The surface this antibody covers is mostly helical: a lysine, a leucine and several polar side chains on one helix, a pair of aspartates on another, and the serine-bearing loop that follows. It belongs to cell division protein Fic from Xenorhabdus, and the sequence here may be just one domain of it.

Target sequence: MSVEMSVQMSEENSQPLNATSQKILSLIANQPSITISQLADDLSVNPRTIERNIKVLQENGLLIQVGAKKGGYWRIR

Starting antibody Fv: VH: QVQLVQSGAEVKKPGASVKVSCKAFGYTFTDSNIHWVRQAPGQGLEWVGWISPDSGLTRYAQKFQGRVTMTRDTSISTAYMELSRLRSDDTAVYYCARAGGPDKPGSYSWGQGTMVTVSS VL: DIQMTQSPSSVSASVGDRVTIACQASQYIPNFLNWYQQRPGKAPQLLIYAASKLKSGVPSRFSGSGSGTDFTLTINSLQPEDFATYYCQQNLTTRWTFGGGTKLEIK

Here is the predicted structure of the unmutated complex.
């Protein structure tokens, strides 16, 4: 599932993704192995903000972590 | 209304340093990062870096790493960019710019620019 | 870094013409693309954000289109005040990168 489709599926749930979540998905699409630290740096936000947004994305079925936290990667659903 | 007002033009010799100021009006200074962008005469726009006025955290473009320092004084809502060991190819207009963050994508403001001329 | 390739570097046109300017990103940036207008001696001014949304006060003859990696700025019915240099800029990341600019000149 592309990042573009993931944003559209969020509209089907009557709640569009916020801009931070959209940027996280876009950066993940560009580099599936990107870390929370790299995401925080690229977006100029606290890593805790990245974690919170990722948790929401995972709870909504839009993102999963494959493998270990170190050395794994993200898959967009 | 949001406004960024920059310090006046500077003429410097090679090897010197310059410090440009950017004073913010019309919004809460600590809510937005301040970016610095330069433009050499007749050339395009080149990102230099940003500072978070809240935390003081900075990020610099690789080519300026080690020569640029960004600071701020939150008590007077002012950001600063200092560029050291100046060369003639540092001659440019230096802009500060504000972005309102991910949830305000159209909220951009630019200073009027500060011309820095480096000549022997 | 995300590279932004802008074309053409210059264009000559007459008042009333339709002009298009292209911008291509080196990687996927969905709609995180701004367009700026810069008049000589002035700071850049935001025209379009989120690839296609007009900044308040910008005339409707300006429009932006595209998503992903390929973007277009269109100026319909060119006016004398539109002769300026135009830049695209990605803001997917806070490490901003800009296109090389397109100088729009009177024919």
């Amino acid at each position: 599932m592309s990042v573009e489709m993931s944003v559209q599926m969020s509209e089907e749930n009557s709640q569009p993704l916020n801009a931070t979540s959209q940027k996280i998905l876009s950066l993940i699409a560009n580099q599936p192995s990107i870390t929370i630290s790299q995401l925080a740096d690229d977006l100029s936000v606290n890593p805790r903000t990245i974690e919170r947004n990722i948790k929401v994305l995972q709870e909504n079925g839009l993102l999963i972590q494959v493998g270990a936290k170190k050395g794994g990667y993200w898959r967009i659903r | 209304q949001v406004q960024l007002v920059q310090s006046g033009a500077e003429v410097k010799k090679p090897g010197a340093s310059v410090k440009v100021s950017c004073k913010a009006f019309g919004y809460t200074f600590t809510d937005s990062n301040i970016h610095w962008v330069r433009q050499a005469p007749g050339q395009g726009l080149e990102w230099v870096g940003w500072i978070s006025p809240d935390s003081g955290l900075t990020r610099y473009a690789q080519k300026f790493q080690g020569r640029v320092t960004m600071t701020r004084d939150t008590s007077i809502s002012t950001a600063y960019m200092e560029l050291s060991r100046l060369r003639s190819d540092d001659t440019a207009v230096y802009y500060c710019a504000r972005a309102g963050g991910p949830d305000k994508p159209g909220s951009y403001s630019w200073g009027q620019g500060t011309m820095v001329t480096v000549s022997s | 870094d995300i590279q932004m390739t802008q074309s053409p570097s210059s264009v000559s046109a007459s008042v009333g013409d339709r002009v298009t300017i292209a911008c291509q990103a080196s990687q996927y940036i969905p709609n995180f693309l701004n367009w700026y207008q810069q008049r000589p001696g002035k700071a850049p001014q935001l025209l379009i954000y989120a690839a296609s949304k007009l900044k308040s006060g910008v005339p409707s003859r300006f429009s932006g289109s595209g998503s992903g990696t390929d973007f277009t700025l269109t100026i319909n019915s060119l006016q004398p005040e539109d002769f300026a240099t135009y830049y695209c800029q990605q803001n997917l990341t806070t490490r901003w990168t800009f296109g090389g600019g397109t100088k729009l000149e009177i024919k």

Residues are numbered sequentially along each chain, not by an antibody scheme. The structures are computed, and every verdict on binding is a prediction from scoring a modeled interface, not a measurement. Each step makes replacements in the template, the best design so far.

The series opens with heavy-chain p.Ser52Arg, which comes out far ahead in the prediction. The serine, in CDR-H2, has no steady contact with the target, while arginine just reaches target Ser44, Val45 and Asn46. A long, polar side chain may suit this loop, though such light contact hardly explains so large a gain. The variant becomes the template.

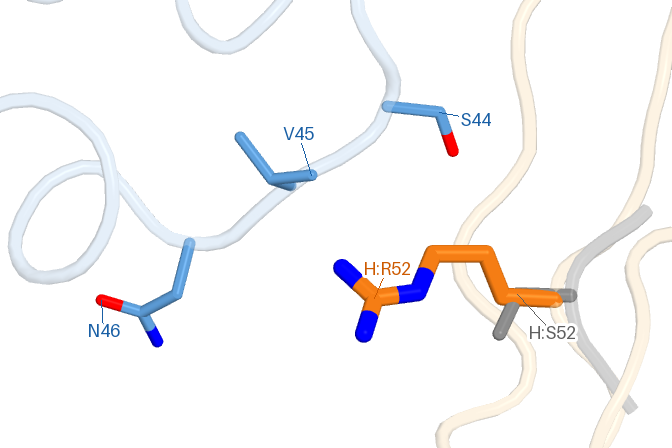
Heavy-chain p.Ser52Arg, with the old side chain in gray, the new one in orange, and target Ser44, Val45 and Asn46 in blue. Each close-up shows one of several predicted models, with close polar atoms joined by dashes; some don't hold up in repeat predictions, and the text doesn't count them.

Light-chain p.Gln27Asn scores above the template and is kept. In CDR-L1, glutamine rests against target Asn30, whereas the shorter asparagine only grazes it. The contacts do not explain the improvement.

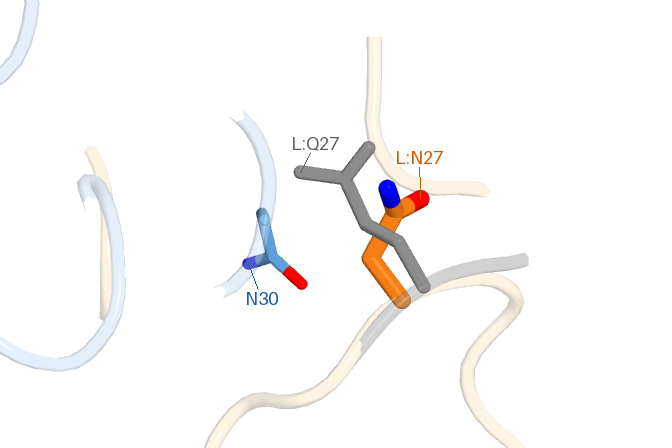
Light-chain p.Gln27Asn beside target Asn30.

Heavy-chain p.Arg59Ala / light-chain p.Phe32Leu / light-chain p.Asn91Arg is far inferior by the score. In the template, heavy-chain Arg59 forms a salt bridge with target Asp41, light-chain Phe32 lies against target Gln22 and Lys23, and the backbone of light-chain Asn91 hydrogen-bonds to that lysine. The variant cannot be placed reliably, so a lost bridge or repulsion from the lysine remains conjecture.

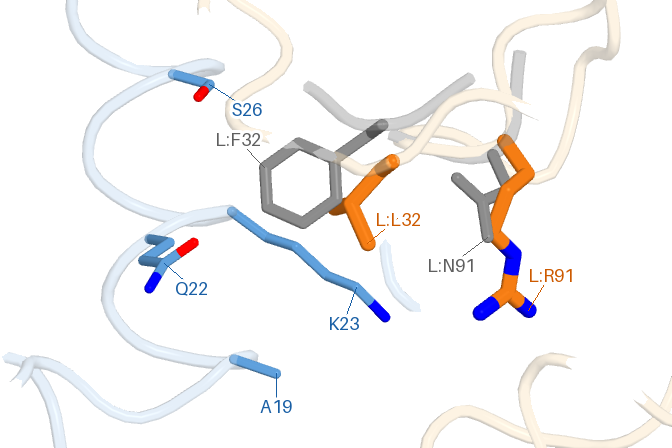
Light-chain p.Phe32Leu / p.Asn91Arg with target Ala19, Gln22, Lys23 and Ser26.

On its own, light-chain p.Phe32Thr scores far below the template. Threonine still meets target Lys23 but loses the ring's contact with target Gln22. A small, branched side chain probably cannot cover this helix as a broad aromatic face does.

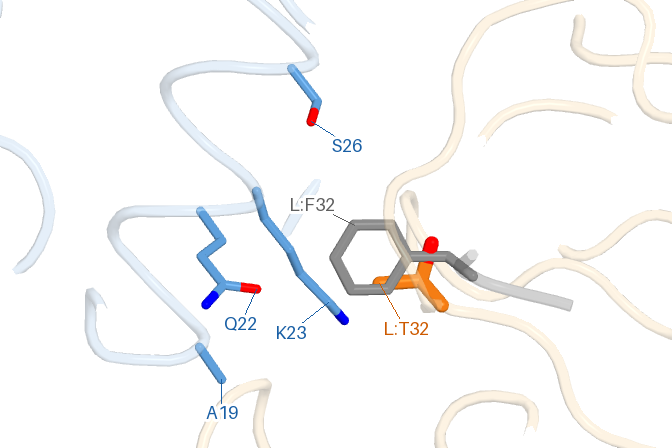
Light-chain p.Phe32Thr facing target Ala19, Gln22, Lys23 and Ser26.

The next step, heavy-chain p.Asp54Arg / light-chain p.Asn27Gln / light-chain p.Pro30Asp, falls far behind in the prediction. Heavy-chain Asp54 has no steady target partner, light-chain Asn27 skims target Asn30, and light-chain Pro30 sits against target Ser26. Restoring glutamine undoes an earlier gain, but without a trustworthy model of the complex, the loss cannot be apportioned.

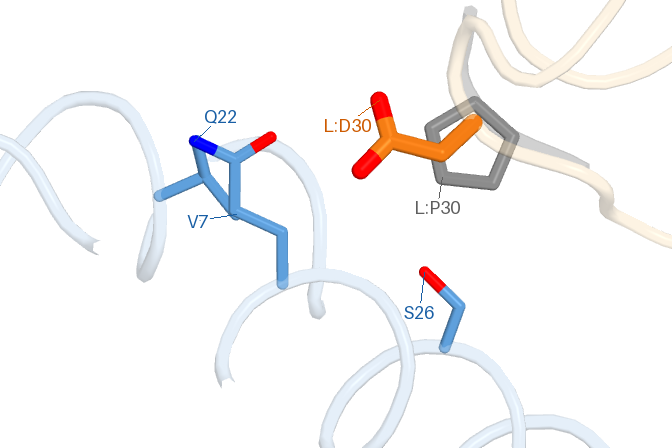
Light-chain p.Pro30Asp, laid onto the earlier design's pose, near target Val7, Gln22 and Ser26.

With heavy-chain p.Arg52Leu, the design scores far below the template. Leucine brushes target Ser44 but no longer reaches Val45 or Asn46 in that loop. New hydrogen bonds to target Ser44 from heavy-chain Trp50 and light-chain Thr94 do not compensate, suggesting that hydrophobic bulk is no substitute for arginine's reach and polar tip.

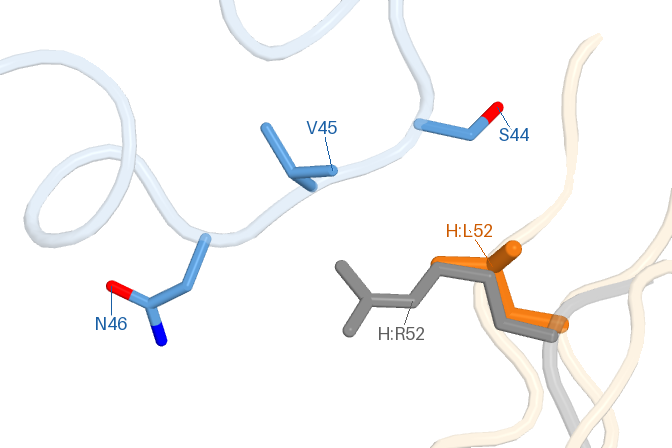
Heavy-chain p.Arg52Leu beside target Ser44, Val45 and Asn46.

Heavy-chain p.Leu57Lys / light-chain p.Pro30Asn / light-chain p.Asn91Asp is superior by the score, and all three replacements enter the template. Heavy-chain Lys57 lightly touches target Asp41, where leucine had no steady contact. Light-chain Asn30 trades proline's packing for a hydrogen bond to target Ser26. Light-chain Asp91 keeps the backbone hydrogen bond to target Lys23 and may complement its charge. Elsewhere, heavy-chain Arg52 settles against target Ser44, and heavy-chain Pro102 against target Thr20 and Val45. No single replacement can take the credit.

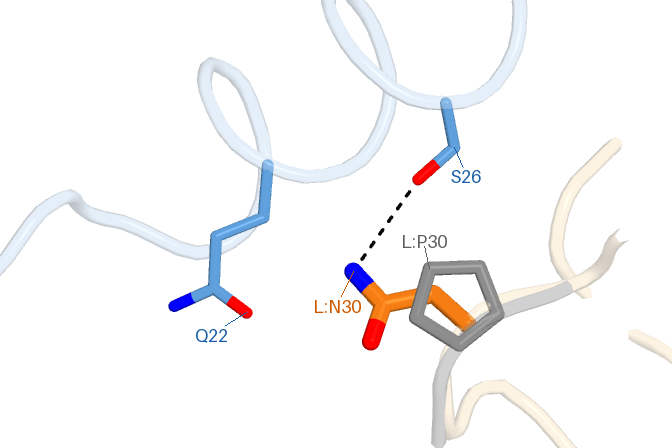
Light-chain p.Pro30Asn with target Gln22 and Ser26.

Heavy-chain p.Lys57Tyr comes out about level, so lysine stays. Tyrosine gives up the faint contact with target Asp41 and finds no steady alternative, which suggests that a positive charge at this CDR-H2 position matters little.

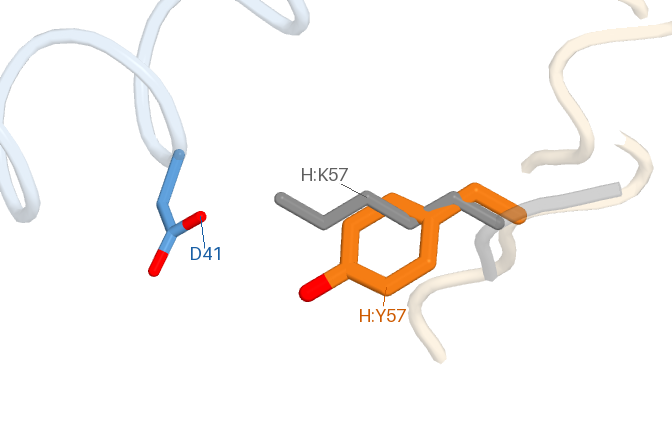
Heavy-chain p.Lys57Tyr near target Asp41.

The prediction puts heavy-chain p.Pro102Thr / light-chain p.Phe32Val / light-chain p.Thr94Leu far behind. In the template, heavy-chain Pro102 contacts target Thr20, Lys23 and Val45. Light-chain Thr94, in CDR-L3, hydrogen-bonds to the backbone of target Asp42 through both its backbone and its hydroxyl. Leucine lacks that hydroxyl, and valine lacks the ring of light-chain Phe32. Either loss could matter, but the variant's placement is too uncertain to tell.

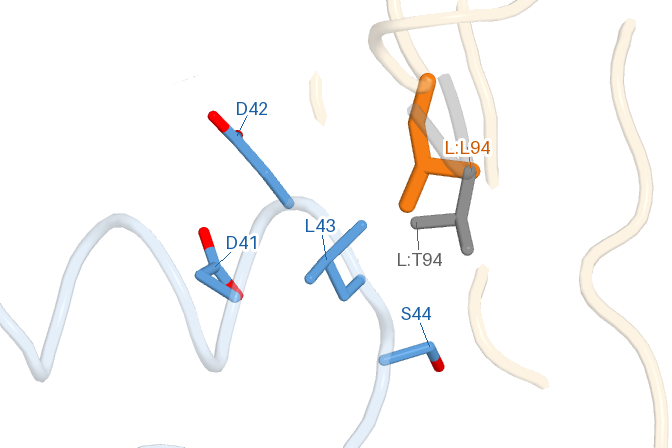
Light-chain p.Thr94Leu with target Asp41, Asp42, Leu43 and Ser44.

Heavy-chain p.Arg59Lys / heavy-chain p.Pro102Gly / light-chain p.Phe32Tyr scores below the template. Lysine preserves the salt bridge to target Asp41, and tyrosine stays against target Lys23 while hydrogen-bonding to target Gln22. Glycine, however, loses proline's contacts, and heavy-chain Arg52 and Asp103 lose packing too. A more flexible CDR-H3 is a plausible cause, though this step does not isolate it.

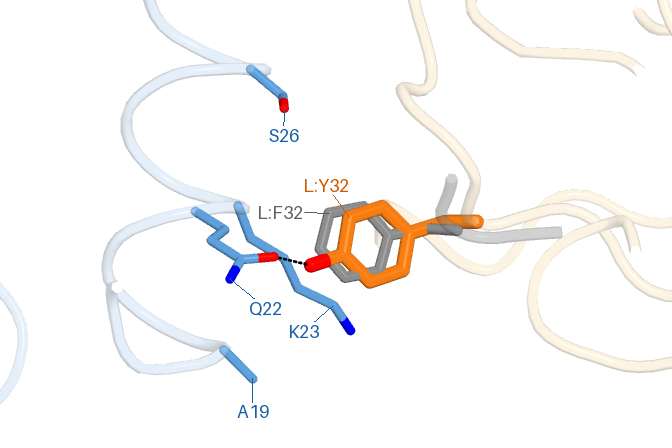
Light-chain p.Phe32Tyr facing target Ala19, Gln22, Lys23 and Ser26.

Heavy-chain p.Arg52Ser proves inferior by the score. In the current template, arginine hydrogen-bonds to the backbone of target Ser44 and lies against target Ser44 and Val45. Serine holds none of these contacts, and a new hydrogen bond from light-chain Ser67 to target Glu4 does not make up the difference. Reach again appears to count.

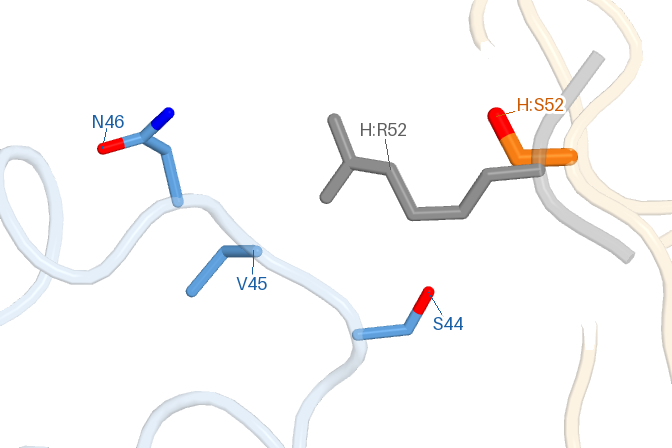
Heavy-chain p.Arg52Ser beside target Ser44, Val45 and Asn46.

Light-chain p.Asn30Asp / p.Phe32Leu / p.Arg95Pro lands far behind in the prediction. The replacements put a charge on the partner of target Ser26, remove the ring over target Gln22 and Lys23, and add proline at a CDR-L3 position with no steady target contact. Proline might distort that loop, but no dependable pose emerges to show it.

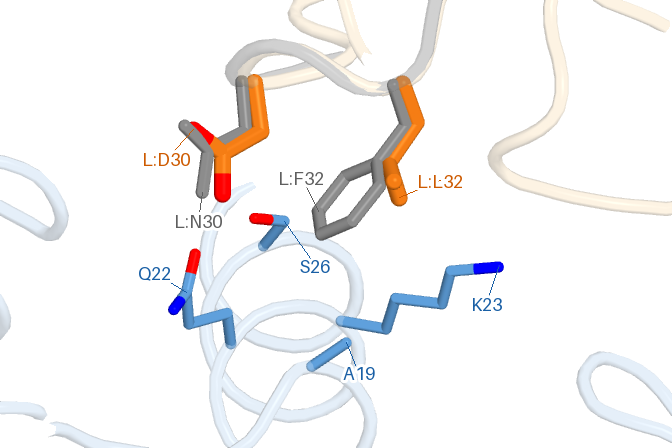
Light-chain p.Asn30Asp / p.Phe32Leu, laid onto the earlier design's pose, with target Ala19, Gln22, Lys23 and Ser26.

Heavy-chain p.Trp50Ser / p.Arg52Leu / p.Asp103Thr scores far below the template. Serine loses tryptophan's packing against target Ser44, and leucine only skims target Ser44 and Val45. Threonine keeps nothing of the aspartate's network, which includes packing against target Asn18 and hydrogen bonds to target Ala19 and Thr20. The leucine is costly even alone in an earlier template, so the share of the other replacements is unknown.

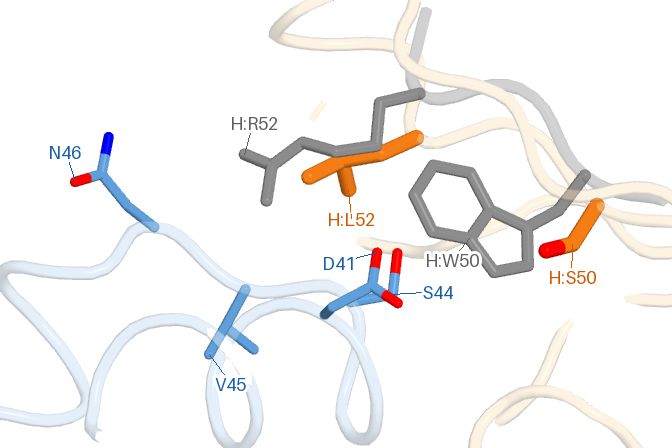
Heavy-chain p.Trp50Ser / p.Arg52Leu with target Asp41, Ser44, Val45 and Asn46.

By the score, light-chain p.Tyr28Met / p.Phe32Thr / p.Leu92Gln is far inferior. In the template, light-chain Tyr28 leans on target Glu4 and Ser26, while light-chain Leu92 covers target Lys23, Ser26 and Leu27. The new contacts cannot be modeled with confidence. Since the threonine does so poorly by itself, this step says little about the other positions.

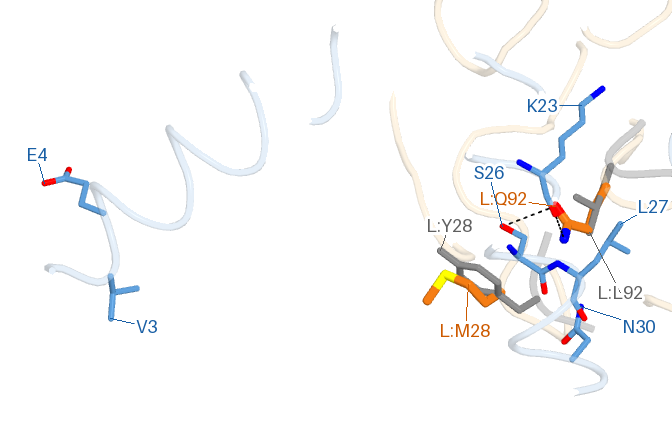
Light-chain p.Tyr28Met / p.Leu92Gln with target Val3, Glu4, Lys23, Ser26, Leu27 and Asn30.

Heavy-chain p.Arg59Gln / heavy-chain p.Pro102Glu / light-chain p.Asp91Leu comes out behind in the prediction. Neutral glutamine loses the salt bridge to target Asp41, and with leucine the backbone hydrogen bond to target Lys23 disappears. Glutamate trades proline's contacts for packing along target Asn18, Ala19 and Thr20, with a hydrogen bond to that threonine. The losses apparently outweigh this gain.

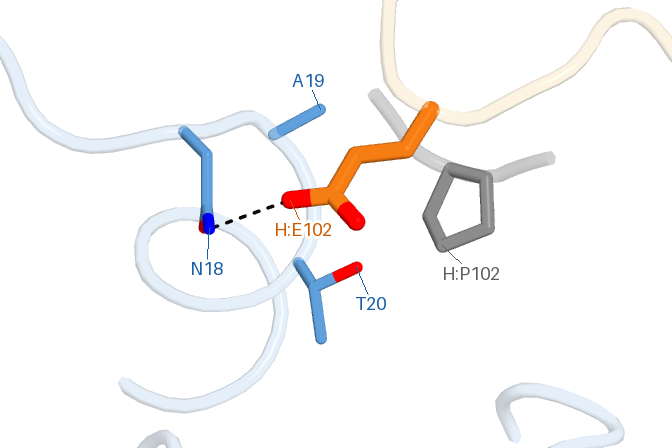
Heavy-chain p.Pro102Glu, with the old binder laid onto the new pose, near target Asn18, Ala19 and Thr20.

Taken alone, heavy-chain p.Pro102Thr scores about the same as the template and is not adopted. In place of proline's packing, threonine hydrogen-bonds to target Thr20 and rests against target Leu43, while heavy-chain Arg52 loses its packing. This even trade suggests that the light-chain replacements drive the large drop in the earlier combination containing it.

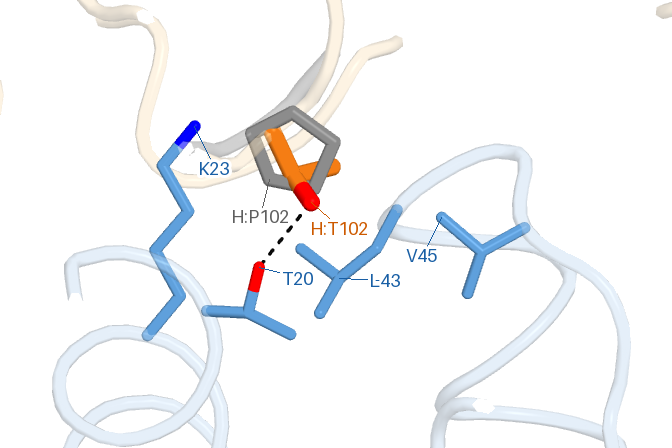
Heavy-chain p.Pro102Thr with target Thr20, Lys23, Leu43 and Val45.

Light-chain p.Thr93Tyr scores below the template. Tyrosine keeps threonine's contact with target Asp42, reaches target Leu27 and hydrogen-bonds to target Asn30. Meanwhile, heavy-chain Asp103 loses its hold on target Asn18 and Ala19, and light-chain Thr94 its packing against target Asp42. The larger ring may shift the antibody, gaining local contacts at the expense of others.

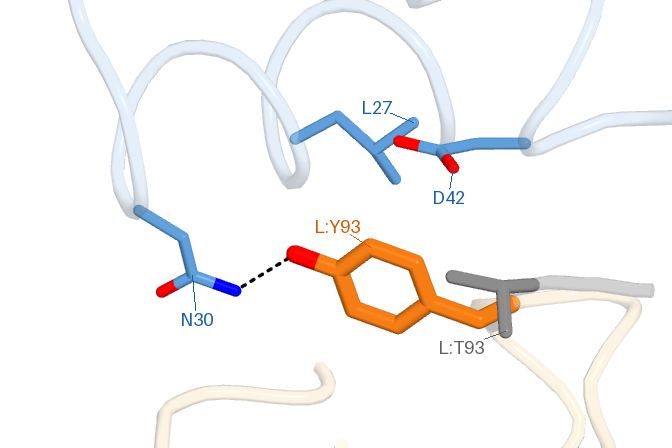
Light-chain p.Thr93Tyr with target Leu27, Asn30 and Asp42.

The best design overall carries heavy-chain p.Ser52Arg / p.Leu57Lys and light-chain p.Gln27Asn / p.Pro30Asn / p.Asn91Asp. It comes out far ahead of the start in the prediction, with a confidently modeled interface.

Its sequence: VH: QVQLVQSGAEVKKPGASVKVSCKAFGYTFTDSNIHWVRQAPGQGLEWVGWIRPDSGKTRYAQKFQGRVTMTRDTSISTAYMELSRLRSDDTAVYYCARAGGPDKPGSYSWGQGTMVTVSS VL: DIQMTQSPSSVSASVGDRVTIACQASNYINNFLNWYQQRPGKAPQLLIYAASKLKSGVPSRFSGSGSGTDFTLTINSLQPEDFATYYCQQDLTTRWTFGGGTKLEIK

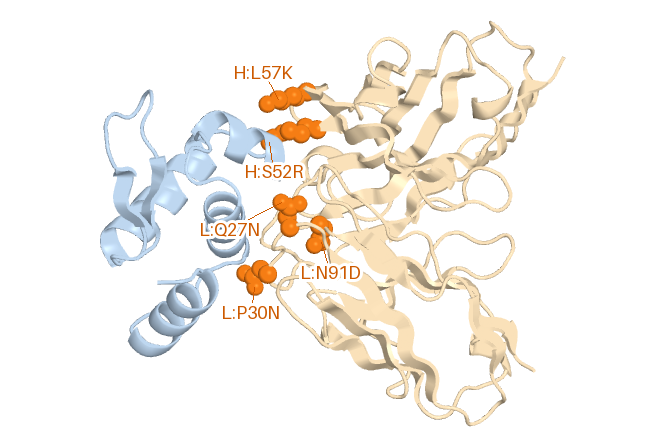
The final complex, with the target in pale blue, the antibody in pale orange, and side chains that differ from the start as orange spheres.

What the predictions favor most clearly is a long, polar arginine at heavy-chain position 52, reaching the loop around target Ser44, and a broad phenylalanine at light-chain position 32, covering target Gln22 and Lys23. They also prefer asparagine to glutamine at light-chain position 27.

Combined replacements give less direct support for a positive charge at heavy-chain position 59 opposite target Asp41, and for hydrogen bonding by heavy-chain Asp103 and light-chain Asn30, Asp91 and Thr94. Heavy-chain Trp50 and light-chain Tyr28 and Leu92 supply packing but are never tested alone. There is some freedom in the heavy chain, where position 57 accepts lysine or tyrosine and position 102 accepts proline or threonine.

The choices to avoid, by these predictions, are serine or leucine at heavy-chain position 52, a small threonine at light-chain position 32, and a bulky tyrosine at light-chain position 93, despite the extra contacts it makes.